# Sequence changes in a minibinder against a Bacillaceae group-specific protein

The target was a group-specific protein from Bacillaceae, or possibly one domain of it.

Target sequence: MAEVYNFKDYQKKKKGRSFQDERTTVAIYKSVVHYVHMYIEPQYEEPFEHLTTNICVPELYKYNKGKFLETFASLLAYWNIEPHPESDIPRGEEFNYFPTIGHLCFYIEKRVKGL

Starting binder sequence: SMSLEEIKREVKRFIEALEEAKEEEKKKGGSGSEDAEMLRILIFIFNALLERIEEAMKVKDEEERERQREALEDELEELVELAEDFLERLRRNQ

Predicted structure:
């Protein structure tokens, strides 16, 4: 019998626990919003109220690729993701690969979960 | 197993339930700062899932679409479990 939150117990890579803030999925999304918020201006009291998945990343960063690259590097470091030798994201194409916050979230999720 | 349309419908149902719970927490005034934050996070996550579902619906290659549907269903199951457990805890703390 599989309970909804016993997926991890199944040794089948399910990850939920009912009370845990640090579940992998929640932690991934919190980290993305946290680091995006850290490098943009203005700062918000409630980042999750103002940063939505469909927000345009280039406009959010006012086309400052340097600040976006700092965000991206921080996320890779936080999750111990090895940067690929330039093959993951072509230099100069960063905003094309991450047009919204949702795309950034999905990329980090894939790298963390090994999808 | 669920079709992409069924997955989308279920995601929308949870977004509505979470938004309703968020409004109720706002009205109660308890220690809802942590609970209100978790509700905001869950709403964000379900909206991200909705975006992925809509993209999967546009995939023309049947094998690729089925791979995405399977992954989305698996993620939905995890997220529903998390959201249901959280909402249940919220109701018990009333």
């Amino acid at each position: 019998m599989a309970e909804v939150y016993n997926f991890k117990d199944y040794q089948k890579k399910k990850k939920g626990r009912s009370f845990q803030d640090e579940r992998t999925t929640v932690a991934i999304y919190k980290s993305v919003v946290h680091y995006v918020h850290m490098y943009i201006e203005p700062q918000y009291e409630e980042p999750f109220e103002h940063l939505t998945t469909n927000i345009c990343v280039p406009e959010l960063y006012k086309y400052n690729k340097g600040k976006f690259l700092e965000t991206f590097a921080s996320l890779l470091a936080y999750w111990n993701i090895e940067p690929h030798p330039e093959s993951d994201i072509p230099r100069g194409e960063e905003f094309n690969y991450f047009p919204t916050i949702g795309h950034l979230c999905f990329y980090i999720e894939k790298r963390v979960k090994g999808l | 197993s669920m079709s992409l349309e069924e997955i989308k419908r279920e995601v929308k149902r949870f977004i509505e339930a979470l938004e309703e719970a968020k409004e109720e927490e706002k009205k109660k005034g308890g220690s809802g700062s942590e609970d209100a934050e978790m509700l905001r996070i869950l709403i964000f996550i379900f909206n991200a899932l909705l975006e992925r579902i809509e993209e999967a619906m546009k995939v023309k290659d049947e094998e690729e679409r089925e791979r995405q549907r399977e992954a989305l269903e698996d993620e939905l199951e995890e997220l529903v479990e998390l959201a249901e457990d959280f909402l249940e805890r919220l109701r018990r703390n009333q």

None of these binders was made or assayed, and all structures and effects on binding are predictions.

## 1. L79Y

Leu79, in binder helix 3, only grazed target Thr25. Changing it to tyrosine left predicted binding about the same, and the starting design remained the running best. In a shifted pose, Tyr79 rested against Thr25 and hydrogen-bonded to target Glu109, with no evident benefit.

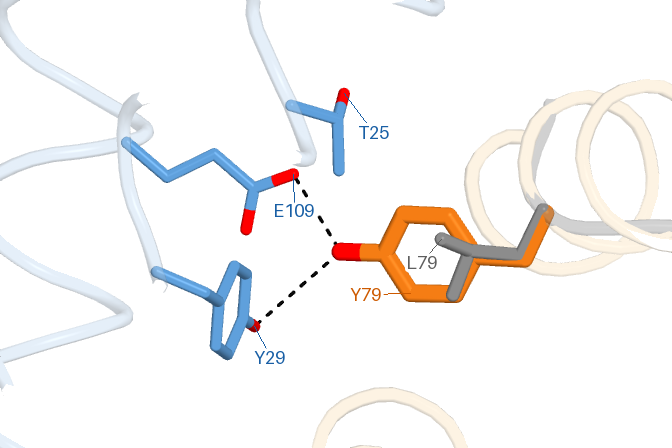
L79Y near target Thr25, Tyr29 and Glu109, with the old side chain in gray, the new one in orange and target residues in blue. In every panel, a dashed line is a polar contact in that particular model; the text goes by what most predictions agree on, which may be fewer bonds.

## 2. R52E

Arg52, in binder helix 2, lay against target Phe106 and formed a salt bridge with Glu109. The glutamate variant ranked lower. The pose shifted, and Glu52 still touched Phe106 but placed a negative charge beside Glu109, probably turning attraction into repulsion.

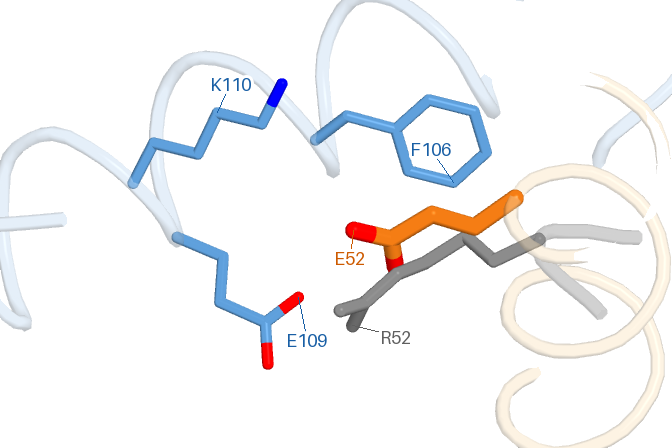
R52E with target Phe106, Glu109 and Lys110.

## 3. A48L

The small Ala48 of binder helix 2 sat against target Tyr29 and Thr53. Leucine greatly reduced predicted binding. It additionally reached target Gly102 and Cys105, but the pose moved, and binder Arg40, Phe44 and Ile45 lost contacts. Its branched bulk may have displaced the helix.

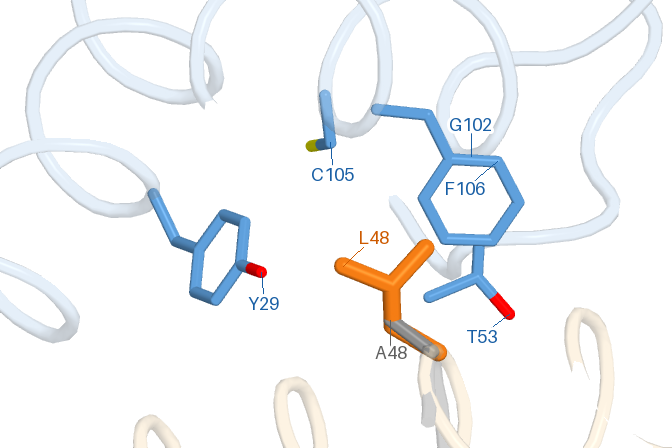
A48L among target Tyr29, Thr53, Gly102 and Cys105.

## 4. E77T

Glu77, in binder helix 3, had no lasting contact with the target. With threonine there, predicted binding was essentially unchanged. Thr77 also found no partner, suggesting that this position contributed little.

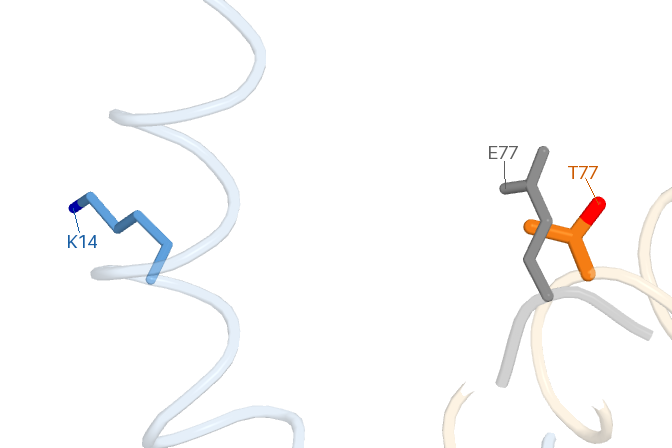
E77T shown with target Lys14.

## 5. R52I/E81W

This variant replaced binder Arg52, which engaged target Phe106 and Glu109, and Glu81 of binder helix 3, which had no stable partner. It was predicted to bind far worse. In an altered pose, Ile52 kept the Phe106 contact without the salt bridge, while Trp81 only brushed target Ser18 and Glu22. The lost charge pair may have contributed, but the changes were not separated.

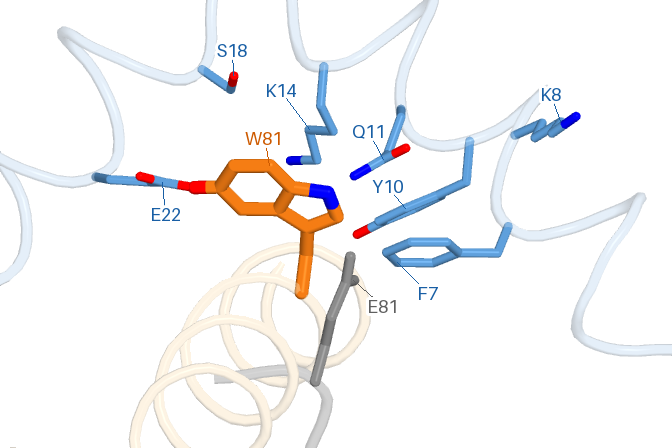
E81W with target residues including Lys14, Ser18 and Glu22.

## 6. I45Y

Ile45, in binder helix 2, nestled against target Thr25, Val26 and Tyr29. The tyrosine variant ranked much lower. Tyr45 met target Phe106 instead, the pose shifted, and salt bridges from binder Lys22 and Arg40 to target Glu49 and Glu46, respectively, were lost. The ring was probably too large for the original site.

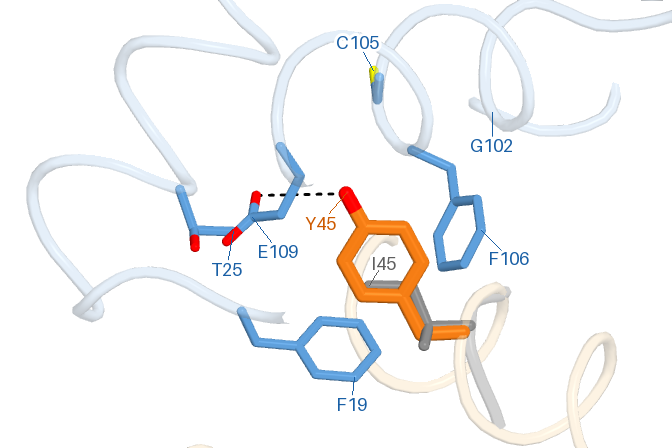
I45Y with target Thr25, Cys105, Phe106 and Glu109.

## 7. A48N/L82I

Binder Ala48 touched target Tyr29 and Thr53, while Leu82 of binder helix 3 lightly contacted target Arg17 and Val26. Together, the changes improved predicted binding, and both entered the running best.

Asn48 kept the alanine's contacts, reached target Gly102, and hydrogen-bonded to Tyr29 and the Gly102 backbone. Ile82 only skimmed Val26, and binder Arg40 lost its salt bridge to target Glu49. The new hydrogen bonds plausibly helped, although this variant alone could not apportion the gain.

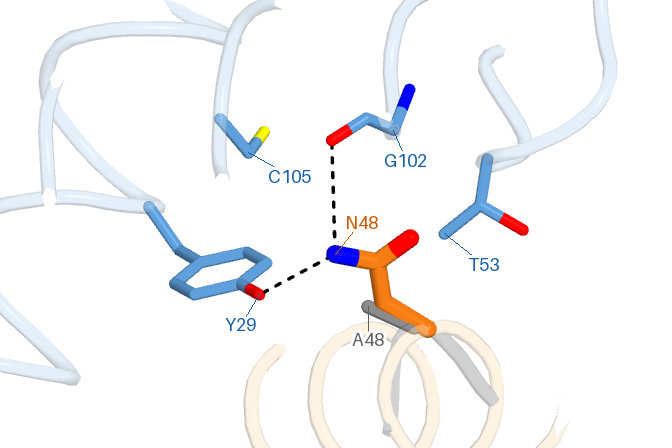
A48N among target Tyr29, Thr53, Gly102 and Cys105.

## 8. F44L/E51M

In binder helix 2, Phe44 contacted target Tyr29, Val33, Phe48, Leu51, Thr52, Thr53 and Cys105, and binder Glu51 hydrogen-bonded to Thr53. The double change reduced predicted binding. Leu44 retained only Tyr29, Thr52 and Thr53, while Met51 traded the hydrogen bond for contact with target Gly102. Either change could have been responsible, and polar contacts elsewhere also disappeared.

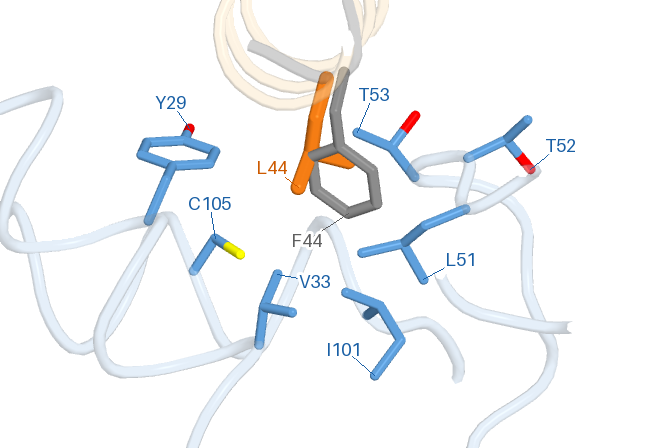
F44L with target Tyr29, Val33, Thr52 and Thr53.

## 9. N47Q/E78S

Asn47 of binder helix 2 grazed target Thr53, and Glu78 of binder helix 3 made a hydrogen bond to target Thr25 and a salt bridge to Lys113. This variant ranked below the running best. Gln47 remained marginal, whereas Ser78 lost both interactions and scarcely reached target Glu22, making it the likelier, though unproven, cause.

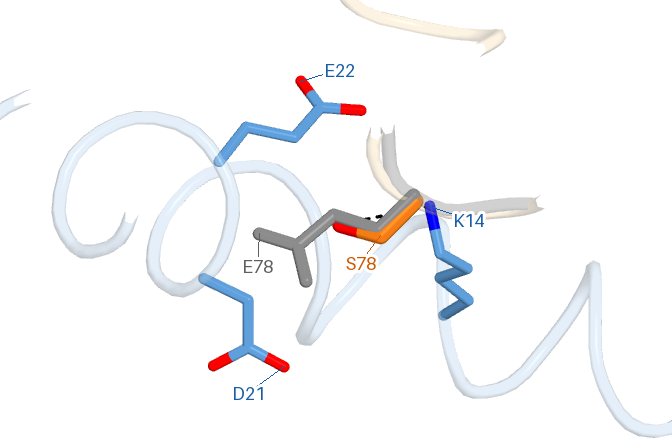
E78S with target Lys14, Asp21 and Glu22.

## 10. F44L

Binder Phe44, seated in its largely hydrophobic target patch, was now changed alone. The variant was predicted to bind worse. Leu44 touched only target Tyr29 and Thr52, suggesting that a smaller aliphatic side chain could not span the surface covered by the ring.

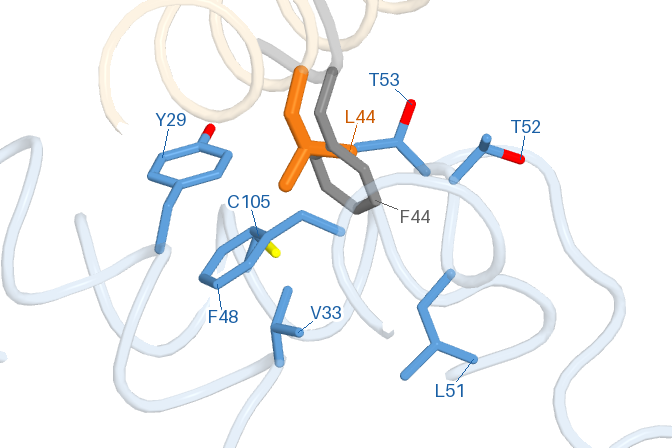
F44L among target Tyr29, Val33, Phe48 and Thr52.

## 11. E81R

Binder Glu81 still lacked a consistent target contact. Reversing its charge made no appreciable difference to predicted binding, and the change was not kept. Arg81 formed a salt bridge with target Glu22, but such pairs may add little when exposed to water.

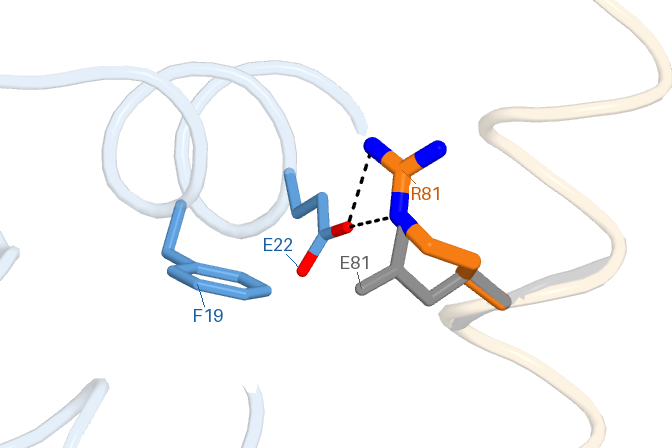
E81R with target Phe19 and Glu22.

## 12. E78T

Threonine replaced binder Glu78, the partner of target Thr25 and Lys113. Predicted binding was reduced. Thr78 made only glancing contact with Thr25, so, like serine, it apparently lacked the reach and charge to maintain the glutamate's interactions.

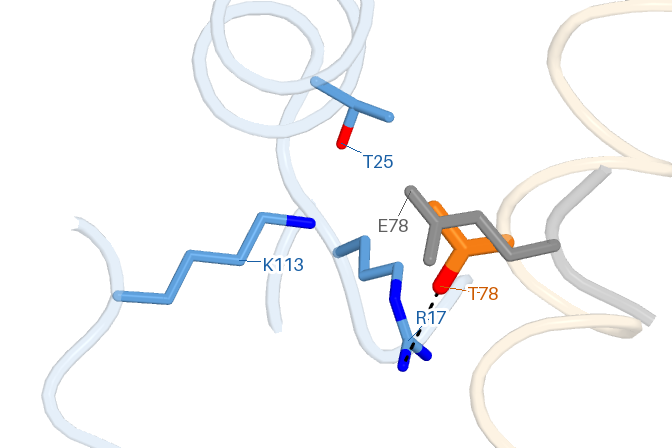
E78T with target Arg17, Thr25 and Lys113.

## 13. I41V

Ile41, in binder helix 2, leaned on target Lys30 and Phe48. The valine variant ranked higher, and I41V joined A48N/L82I in the running best. Val41 kept both contacts, while target Glu49 switched its salt bridge from binder Lys22 to Arg40. The shorter side chain may have fitted more easily, but the contacts did not clearly explain the gain.

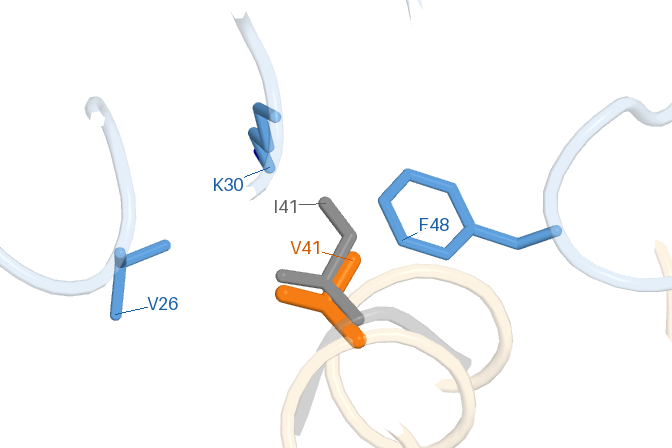
I41V beside target Val26, Lys30 and Phe48.

## 14. N48V/L79Y

Binder Asn48 hydrogen-bonded to target Tyr29 and the Gly102 backbone, and binder Leu79 just reached target Thr25. Changing both lowered predicted binding. Val48 preserved the packing without the hydrogen bonds, while Tyr79 lay against Thr25 and hydrogen-bonded to target Tyr29 and Glu109. The pose shifted, and binder Arg52, Glu75 and Glu81 lost salt bridges. The new contacts apparently did not offset these losses.

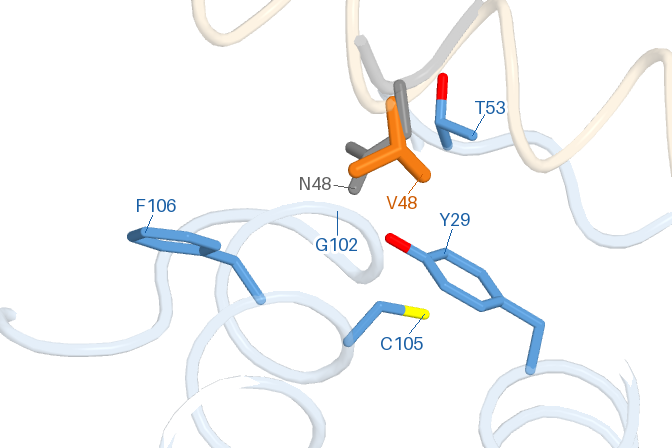
N48V with target Tyr29, Thr53 and Gly102.

## 15. I82R

In the running best, binder Ile82 rested against target Glu22. Arginine there sharply reduced predicted binding. Arg82 hydrogen-bonded to target Thr25 but approached the positively charged Lys113. Repulsion probably contributed, along with the loss of links from binder Glu55 and Glu81 to target His103 and Arg17, respectively.

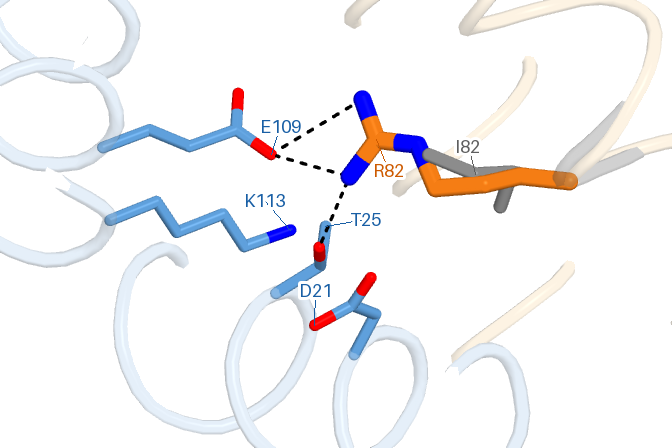
I82R with target Asp21, Thr25, Glu109 and Lys113.

## 16. N48V

Binder Asn48, hydrogen-bonded to target Tyr29 and Gly102, was next replaced on its own. The variant ranked lower. Valine touched the same residues but had no polar group for either bond, supporting a role for the asparagine amide beyond filling space. Salt bridges from binder Arg52 and Glu81 were also lost.

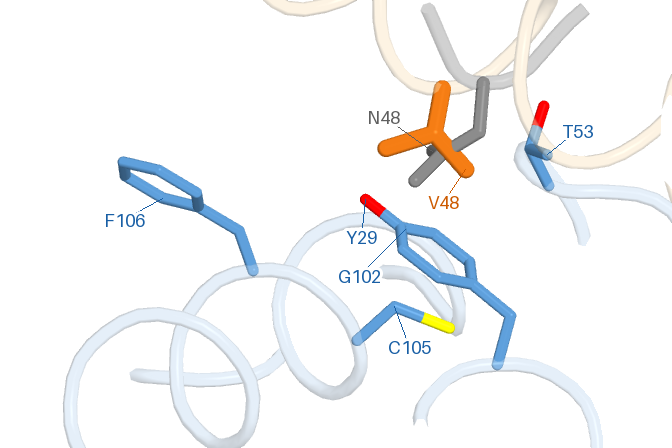
N48V among target Tyr29, Thr53, Gly102 and Cys105.

## 17. F44L

Binder Phe44, with its broad target contacts intact, was changed in the design carrying Val41. Leucine was again predicted to bind worse. It reached only target Phe48, Thr52 and Thr53, and salt bridges elsewhere rearranged. Incomplete filling of the patch was the likeliest common explanation for all the Leu44 variants.

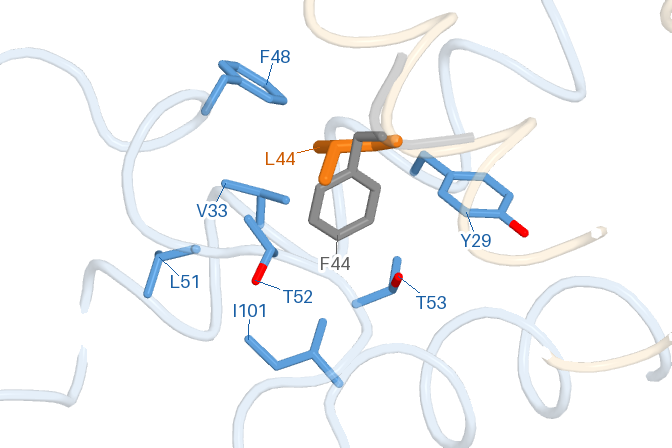
F44L with target Tyr29, Phe48, Thr52 and Thr53.

## Final design and target preferences

The best design overall carried I41V/A48N/L82I. It was predicted to bind better than the starting design, and its interface was modelled with confidence.

Final binder sequence: SMSLEEIKREVKRFIEALEEAKEEEKKKGGSGSEDAEMLRVLIFIFNNLLERIEEAMKVKDEEERERQREALEDELEELVEIAEDFLERLRRNQ

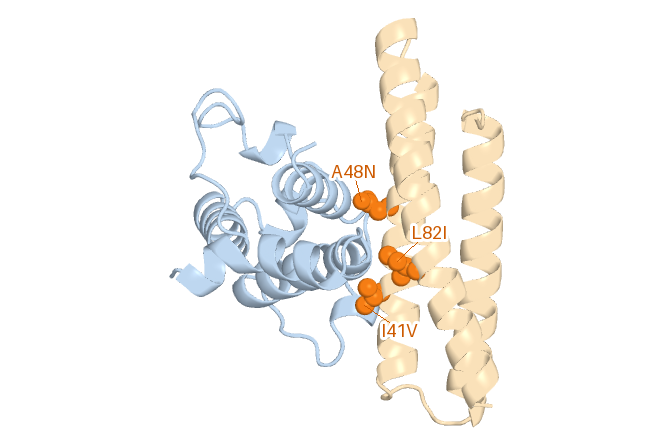
The final complex, with the target in pale blue, the binder in pale orange and the changed side chains as orange spheres.

The predictions favored a hydrophobic core on binder helix 2. Phe44 covered the patch around target Tyr29, Val33 and Phe48, Ile45 met target Val26 and Tyr29, and the compact Val41 suited target Lys30 and Phe48. At binder position 48, they favored a small polar amide able to hydrogen-bond to target Tyr29 and the Gly102 backbone. Around this core they preferred long, complementary charged side chains: binder Arg52 for target Glu109, and binder Glu78 for target Thr25 and Lys113.

They disfavored leucine at binder position 44, tyrosine at 45, leucine or valine in place of asparagine at 48, and short neutral residues at 78. Like charges brought close to the target, as with binder Glu52 or Arg82, also ranked lower. The single changes tried at binder positions 77, 79 and 81 were about neutral, so added contacts alone did not ensure better predicted binding.